Client: A loop arginine stands out in this site, among many acidic and hydrophobic residues. The target is a nucleotidyltransferase from Actinomycetota: MAARPDLRSIVERNRMEILDLVRRHRGRSIAVFGSVARGEATLDSDIDFLVEFESSTSLLDLVHLEAALAELLGVDVDVVSEGALLDRDAEIRNDAIKL

My starting nanobody is: QVQLQESGGGLVQPGGSLRLSCAASGFSGALYSASWVRQAPGEGREWVSSIIAGFDATYYADSVKGRFTIARDNVKNTLYLLMDSLKSDDTAVYYCARVRASTLEYKSWGQGTQVTVSS

Predicted complex (target, then binder):
């Protein structure tokens, strides 16, 4: 029986590169959340990242970081800005695993 | 798994207005980047409008600029399409879709809501 890809281990192997990309794109911190963080990811899962951006950031920073992370990791990636989270998003923050 | 459900469609006279809603189940971040797409009978799907959450970036097809407004309600986790000055050409099934911000590729779709402008 073939082993499933472990998306969390892909993130951990690339931890330093991920942190470097975050800093280059005006991010202050990054965490994994969603199905990967909960250990429920499948072959079709995206890696969901929660990023705290500096107050001076723009949409371009988010778009470029998302694209760069996808290229680095070889999988689909979604970036969510922490500043855009609603009060109802406590589940995301509770699930998040900071890098 | 995120599920999307559109509502608010109906029959309206030319020049009238409608507000479409798209509710997302699951976590509230599901609609941070999302689009409205429509499909008229016998035609392909046509992009209408997009919003990229976190930065208040909105985009519109030329055919709807100045008449339609996309908006997100942060409290209700709901996406809206406010449609004014409706024309017969706006008759279609309207779909809500989640979008990857960097590529604008569609990730998932709702079931659609019918808008019919009297003809």
């Amino acid at each position: 029986m073939a082993a499933r890809p472990d998306l969390r281990s892909i993130v951990e192997r690339n931890r330093m590169e991920i942190l470097d990309l975050v800093r280059r794109h005006r991010g202050r911190s990054i965490a994994v959340f969603g199905s990967v963080a909960r250990g429920e990811a499948t072959l079709d899962s995206d890696i969901d990242f929660l990023v705290e951006f500096e107050s001076s950031t723009s949409l371009l920073d988010l778009v470029h970081l998302e694209a760069a992370l996808a290229e680095l990791l070889g999988v689909d990636v979604d970036v969510v800005s922490e500043g855009a989270l609603l009060d109802r998003d406590a589940e995301i923050r509770n699930d998040a695993i900071k890098l | 798994q995120v599920q999307l459900q559109e509502s608010g469609g109906g029959l309206v006279q030319p020049g009238g207005s409608l507000r479409l809603s798209c509710a997302a189940s699951g976590f509230s971040g599901a609609l941070y980047s999302a689009s409205w797409v429509r499909q008229a009978p016998g035609e392909g799907r046509e992009w209408v409008s997009s919003i990229i959450a976190g930065f208040d970036a909105t985009y519109y097809a030329d055919s709807v600029k100045g008449r339609f407004t996309i908006a997100r309600d942060n409290v209700k986790n709901t996406l809206y399409l406010l449609m004014d000055s409706l024309k017969s050409d706006d008759t279609a099934v309207y779909y809500c879709a989640r979008v990857r911000a960097s590529t604008l590729e569609y990730k998932s779709w709702g079931q659609g809501t019918q808008v019919t402008v009297s003809s």

Consultant: That is target R88. Numbering runs sequentially along each chain, without an antibody scheme. Every structure and binding effect here is predicted, and none is measured.

Client: Would ordering A57V give me a better binder?

Consultant: No, it is predicted to be about equivalent. With either alanine or valine at this CDR2 position, the nanobody cannot be placed reliably on the target. The starting design stays as the template, the best so far, on which the next mutant is built.

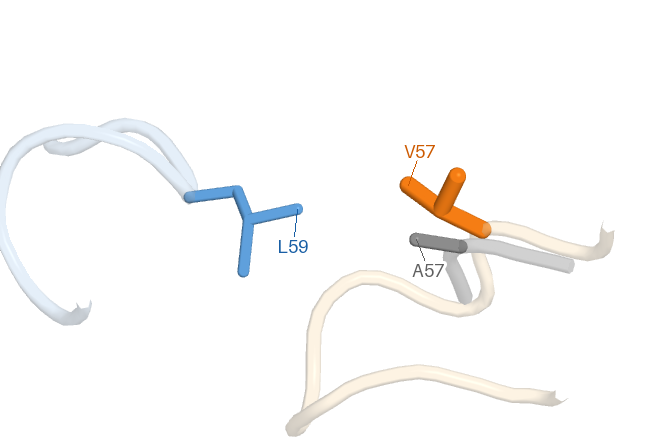
A57V near target L59, with the old side chain gray, the new one orange and the target's residues blue. Dashes in these pictures mark polar contacts in a single prediction; only those that persist from model to model count as bonds in the text.

Client: How do S28E and L104G alter recognition of the target?

Consultant: Predicted recognition improves, and both enter the template. A credible pose emerges, with binder E28 in CDR1 forming a salt bridge to target R38 and resting on I92, though near the like charges of E91 and D95. Binder G104 in CDR3 makes no consistent contact. Gaining glutamate, losing leucine or both could be responsible.

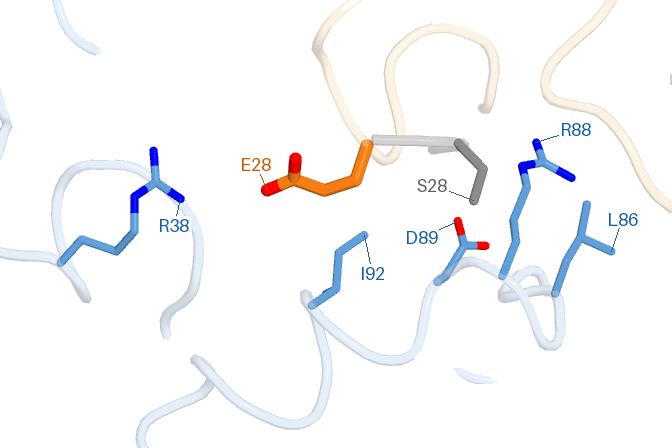
S28E with target R38, L86, R88, D89 and I92.

Client: Does A53V with R100K reduce binding?

Consultant: Yes, modelled binding falls. In CDR2, V53 sits more firmly against target A84. In CDR3, however, R100 bridges target D46, D76 and D78, while lysine keeps only the D78 bridge and a hydrogen bond to the V77 backbone. Arginine's broader charged group may suit this acidic cluster better. Binder R98 also gains a bridge to target D78, and binder R72 loses its bond to the target A84 backbone.

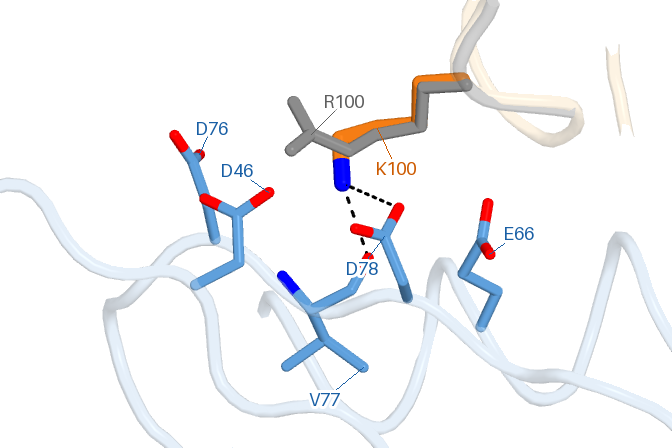
R100K with target D46, D76, V77 and D78.

Client: True or false: with S33A, the binder no longer binds as well as the template.

Consultant: False; it is predicted to bind better, so S33A is kept. Neither residue at this CDR1 position steadily touches the target. Elsewhere, binder F27 now meets target F33, and binder R72 approaches the like charge of target R88. The benefit may be indirect, through how the loop settles.

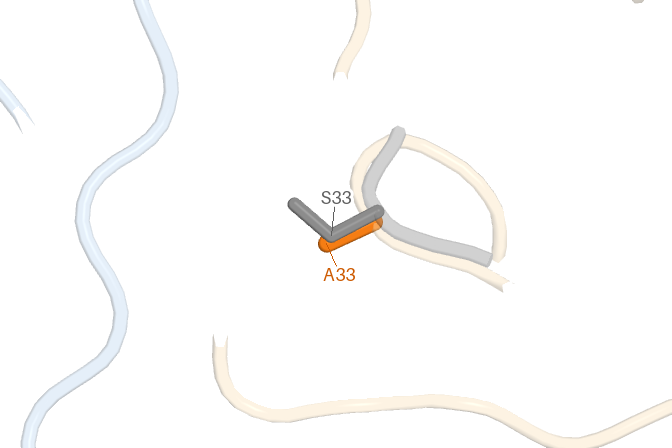
S33A, with no target residue close enough to draw.

Client: Should I prioritize R98K with S102A?

Consultant: No, expected binding falls. In CDR3, K98 forms a salt bridge with target D78, which arginine only grazes. Binder A102 keeps serine's packing against target V63, E66 and A67 and its backbone bond to E66, but loses the side-chain hydrogen bond. The missing hydroxyl is a plausible cost, though the mutations aren't separated.

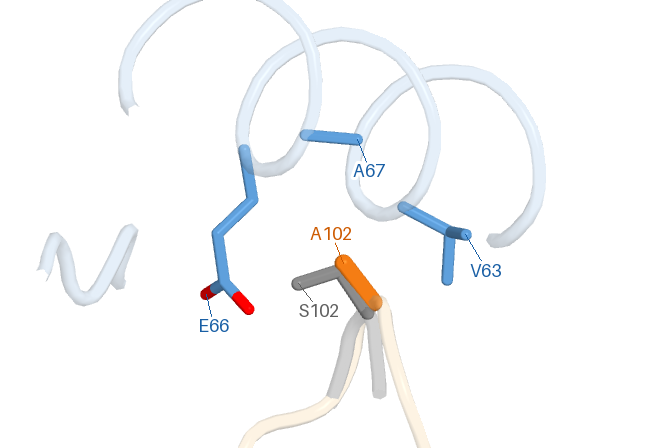
S102A with target V63, E66 and A67.

Client: Would I52R with R100S give me a better binder?

Consultant: No, a far worse one is predicted, with no reliable pose. In the template, I52 in CDR2 lies against target L59, and binder R100 pairs with the aspartates. Putting a charge beside leucine and removing one from the acidic cluster could each hurt.

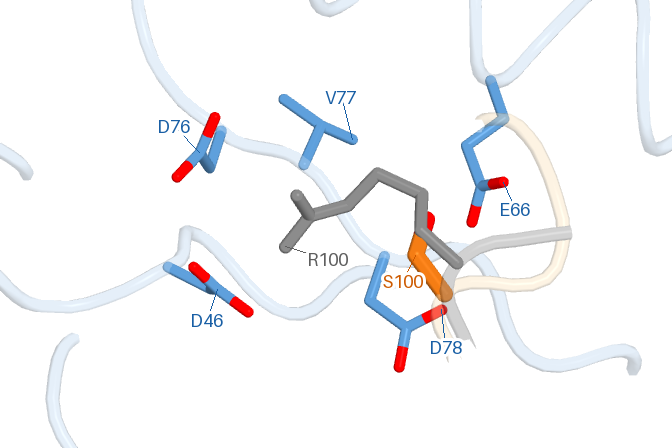
R100S with target D46, D76, V77 and D78.

Client: How do I52V and S102Q change recognition?

Consultant: Modelled recognition worsens sharply. Binder V52 still reaches target L59. Binder Q102 keeps the backbone bond to target E66 but loses the side-chain bond and the contact with V63. Glutamine may be too long to bond where serine does, although the smaller valine could contribute.

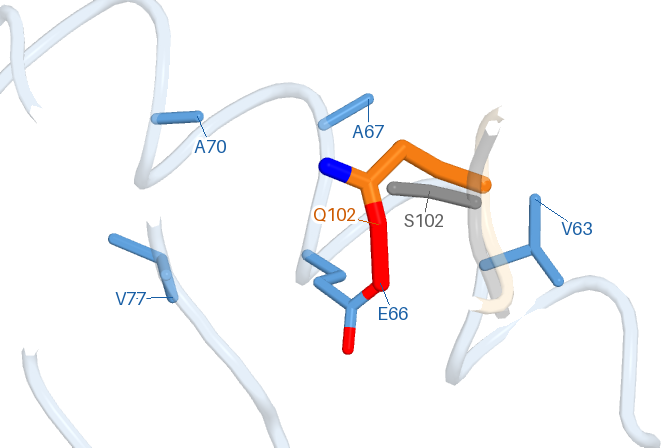
S102Q with target V63, E66, A67, A70 and V77.

Client: Does Y32F with R100K reduce binding?

Consultant: Yes, the predicted drop is large. In CDR1, F32 retains tyrosine's packing against target V80, A84 and L85 and adds I92, but has no hydroxyl to bond with D89. Binder K100 again misses target D46 and D76. Either polar loss could matter.

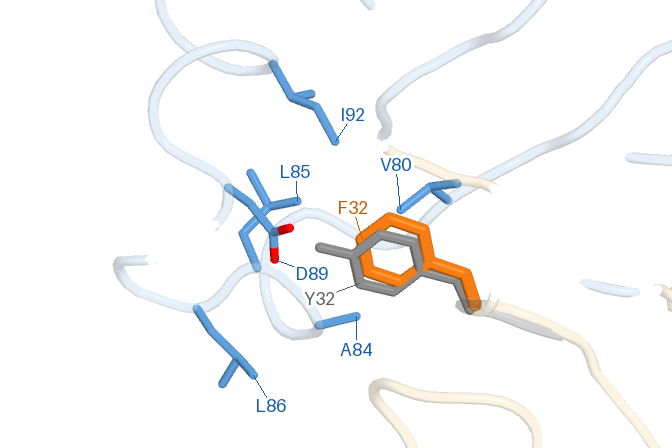
Y32F with target V80, A84, L85, D89 and I92.

Client: True or false: V99L binds less well than the template.

Consultant: False; computed binding is about the same. Neither valine nor leucine at this CDR3 position has a lasting target contact, which fits a neutral swap. The template is unchanged.

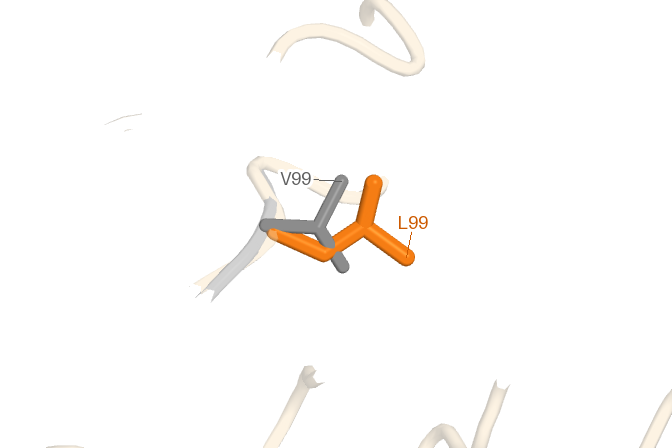
V99L, with no target residue near enough to show.

Client: Should I prioritize E28D with S102F?

Consultant: No, predicted binding falls steeply, and the pose becomes uncertain. Aspartate shortens the side chain that reaches target R38 and I92, while phenylalanine puts a bulky ring where serine bonds to target E66. Poor reach or crowding could explain it.

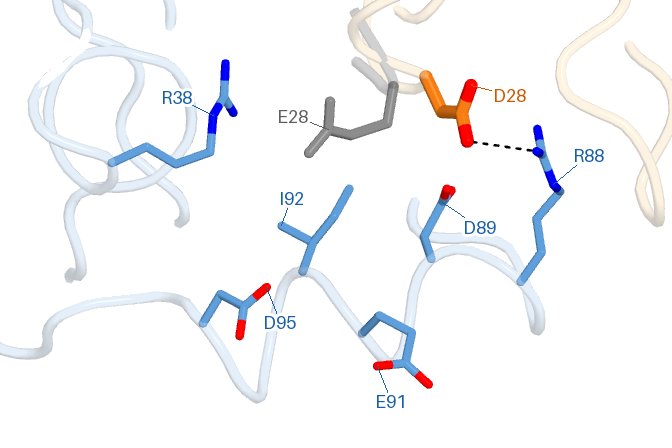
E28D with target R38, E91, I92 and D95.

Client: Would ordering F55S with A101W get me a better binder?

Consultant: No, it is expected to be far worse, and it has no dependable pose. Binder F55 in CDR2 nestles among target F53, T57, S58, L59, L62 and S81, a space serine probably cannot fill. In CDR3, A101 bonds to target E66 through its backbone, and tryptophan may not fit there.

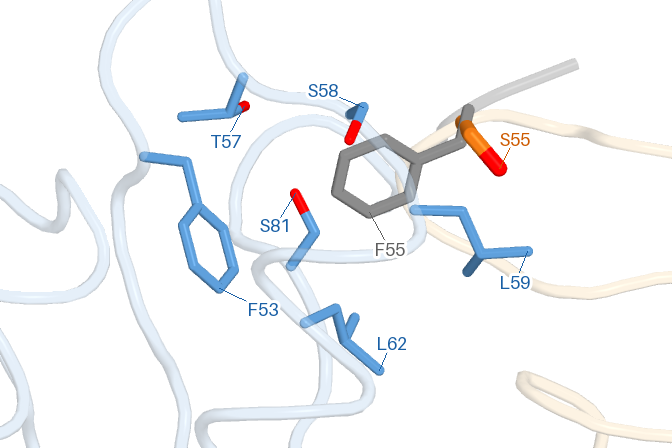
F55S laid onto the template's pose, with target F53, T57, S58, L59, L62 and S81.

Client: How does F55Q alone alter recognition?

Consultant: Predicted recognition becomes far worse, again without a trustworthy pose. This time position 55 is isolated. Glutamine is longer than serine but also polar, which suggests that the patch around target F53, L59 and L62 needs a large hydrophobic partner.

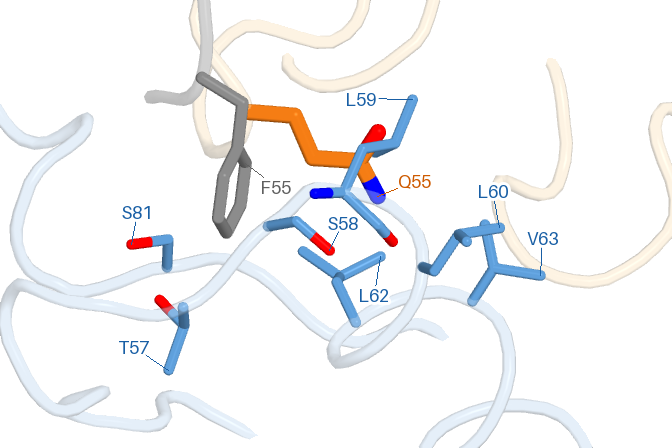
F55Q laid onto the template's pose, with target T57, S58, L59, L62 and S81.

Client: Does G29A with V99L reduce binding?

Consultant: No, it increases modelled binding, and both join the template. In CDR1, glycine only brushes target I92, whereas alanine settles against target F33. Binder L99 still has no steady contact and is neutral alone, so G29A probably supplies the gain. Its methyl group offers the ring a nonpolar surface and may also steady the loop.

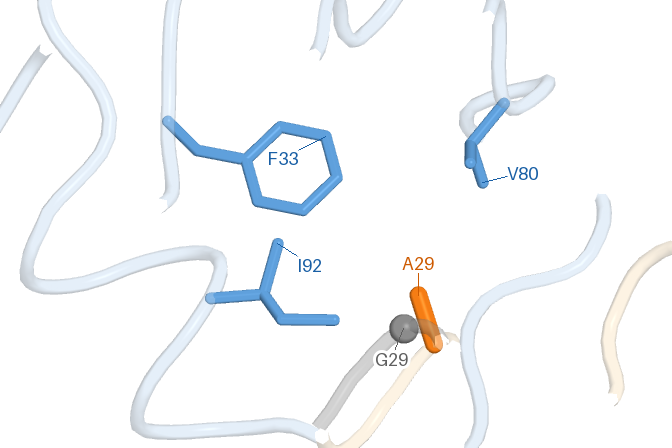
G29A with target F33, V80 and I92.

Client: True or false: with Y59R and R100E, binding falls short of the template's.

Consultant: True, it is predicted to bind far less well, and its placement is unresolved. Binder Y59 in CDR2 leans on target L59, where a charge seems unwelcome. Binder E100 would face the target aspartates with their own charge, probably turning attraction into repulsion. Their shares of the loss are unknown.

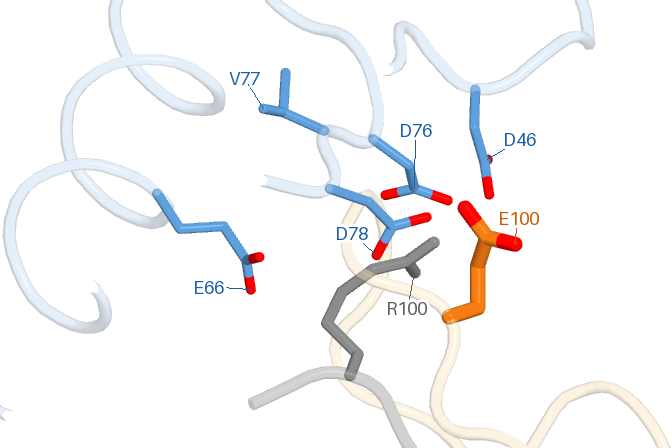
R100E laid onto the template's pose, with target D46, D76 and D78.

Client: Should I prioritize A101Y?

Consultant: No, expected binding falls a long way. Alanine only skims target L62, V63 and E66, while tyrosine presses against L62 and E66 and makes a backbone bond to E66. But binder F55 loses target F53, and binder S102 loses target V63. The ring seems to win its contacts by displacing more useful ones.

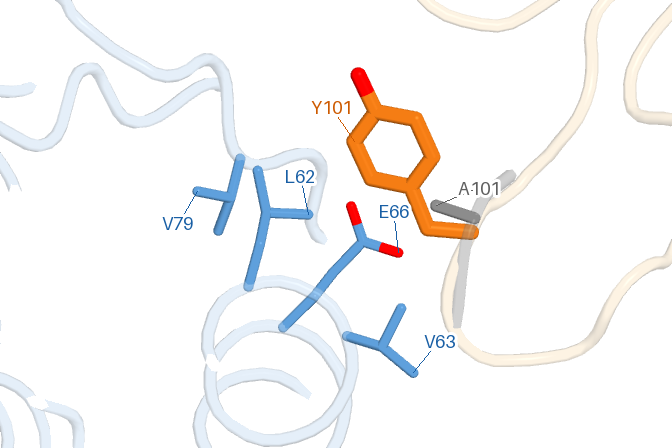
A101Y with target L62, V63, E66 and V79.

Client: Would A29Y with I52Y give me a better binder?

Consultant: No, the prediction is a worse one. The tyrosines keep the respective contacts with target F33 and L59, and binder A101 gains a backbone bond to target E66. However, binder F27 loses target D48, and binder E28 loses target I92. Extra bulk at either position may shift CDR1.

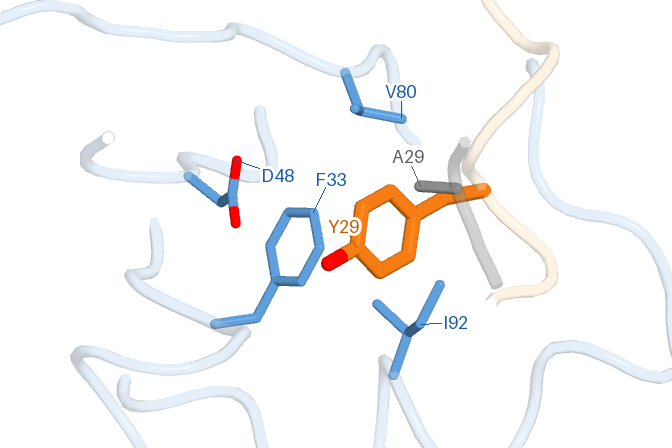
A29Y with target F33, D48, V80 and I92.

Client: How do E28K and K107N affect recognition?

Consultant: Computed recognition worsens greatly, leaving no convincing pose. Binder E28 touches target I92 near E91, so lysine might seem a good charge match. But asparagine removes the charge with which K107, in CDR3, bridges target D78. Either mutation could be responsible.

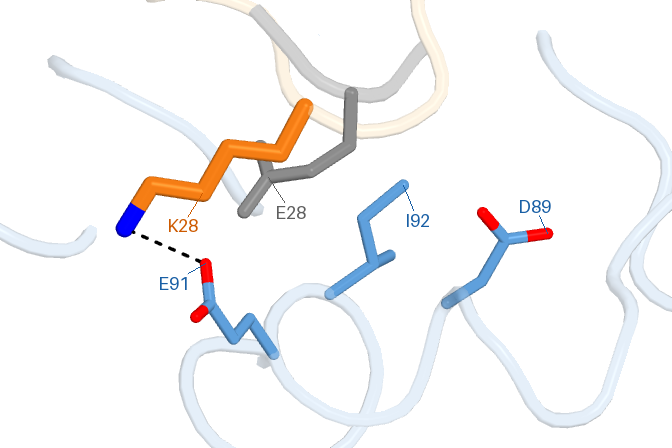
E28K with target D89, E91 and I92.

Client: Does S102G reduce binding?

Consultant: Yes, predicted binding drops. Glycine keeps the backbone bond to target E66, and binder A101 adds another, but serine's side-chain bond and its packing against target V63, E66 and A67 are gone. This single mutation suggests that the side chain matters, though added flexibility may also cost something.

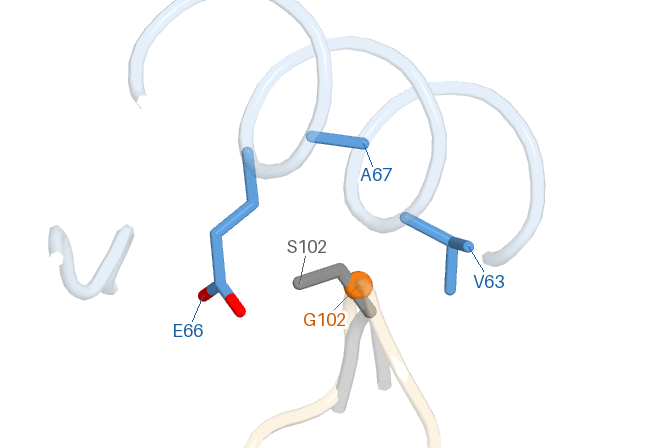
S102G with target V63, E66 and A67.

Client: True or false: G54H binds less well than the template.

Consultant: True, modelled binding is far weaker. In CDR2, glycine just grazes target A84. Histidine lies against target F53, L62 and S81 and hydrogen-bonds to S81, but binder F55 loses those same residues. Histidine appears to take its neighbour's place and fill it less well.

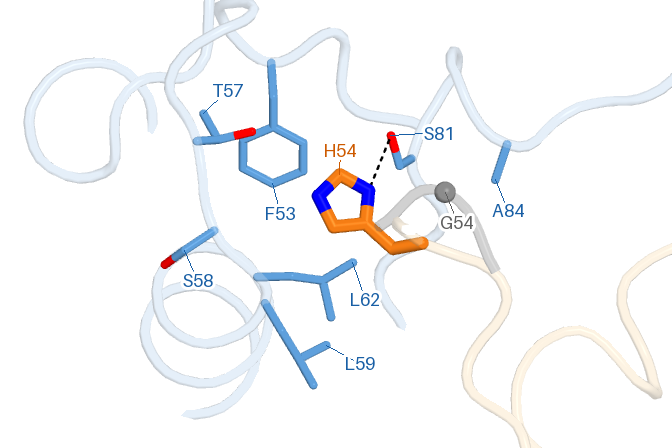
G54H with target F53, L62, S81 and A84.

Client: Which design comes out best overall?

Consultant: The one carrying S28E, G29A, S33A, V99L and L104G: QVQLQESGGGLVQPGGSLRLSCAASGFEAALYAASWVRQAPGEGREWVSSIIAGFDATYYADSVKGRFTIARDNVKNTLYLLMDSLKSDDTAVYYCARLRASTGEYKSWGQGTQVTVSS

It is predicted to bind far better than the start, with moderate confidence in the interface.

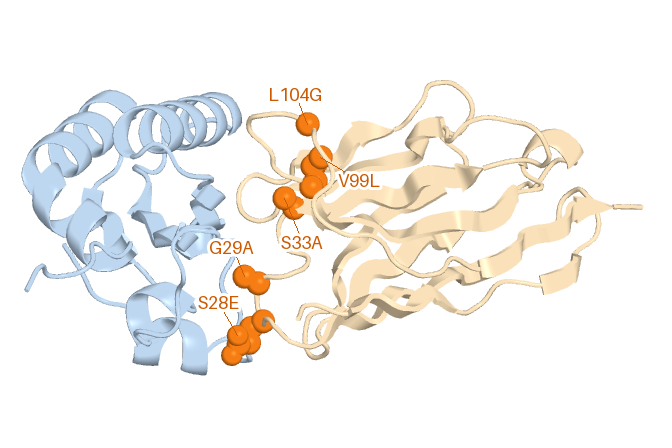
The final complex, with the target pale blue, the binder pale orange and side chains that differ from the start as orange spheres.

Client: So what does this target want from a binder?

Consultant: The predictions favor a large hydrophobic ring at binder position 55, against target F53, L59 and L62, with binder I52 and Y59 also covering target L59. They favor positive charge at the aspartates, with binder R100 spanning target D46, D76 and D78, and binder K107 joining at D78. Hydroxyls seem to suit binder S102, facing target E66, and binder Y32, facing target D89. Of these, only F55 and S102 are supported by single mutations.

In CDR1, the preferred design puts F27 and a small A29 against target F33, and binder E28 against target I92. The framework contributes too, with the backbones of binder D73 and K76 bonding to target R88.

The predictions also favor keeping binder A33, G54 and A101 small. They argue against a polar residue at 55, against giving up the arginine at 100, and against bulk that makes new contacts at the expense of F55.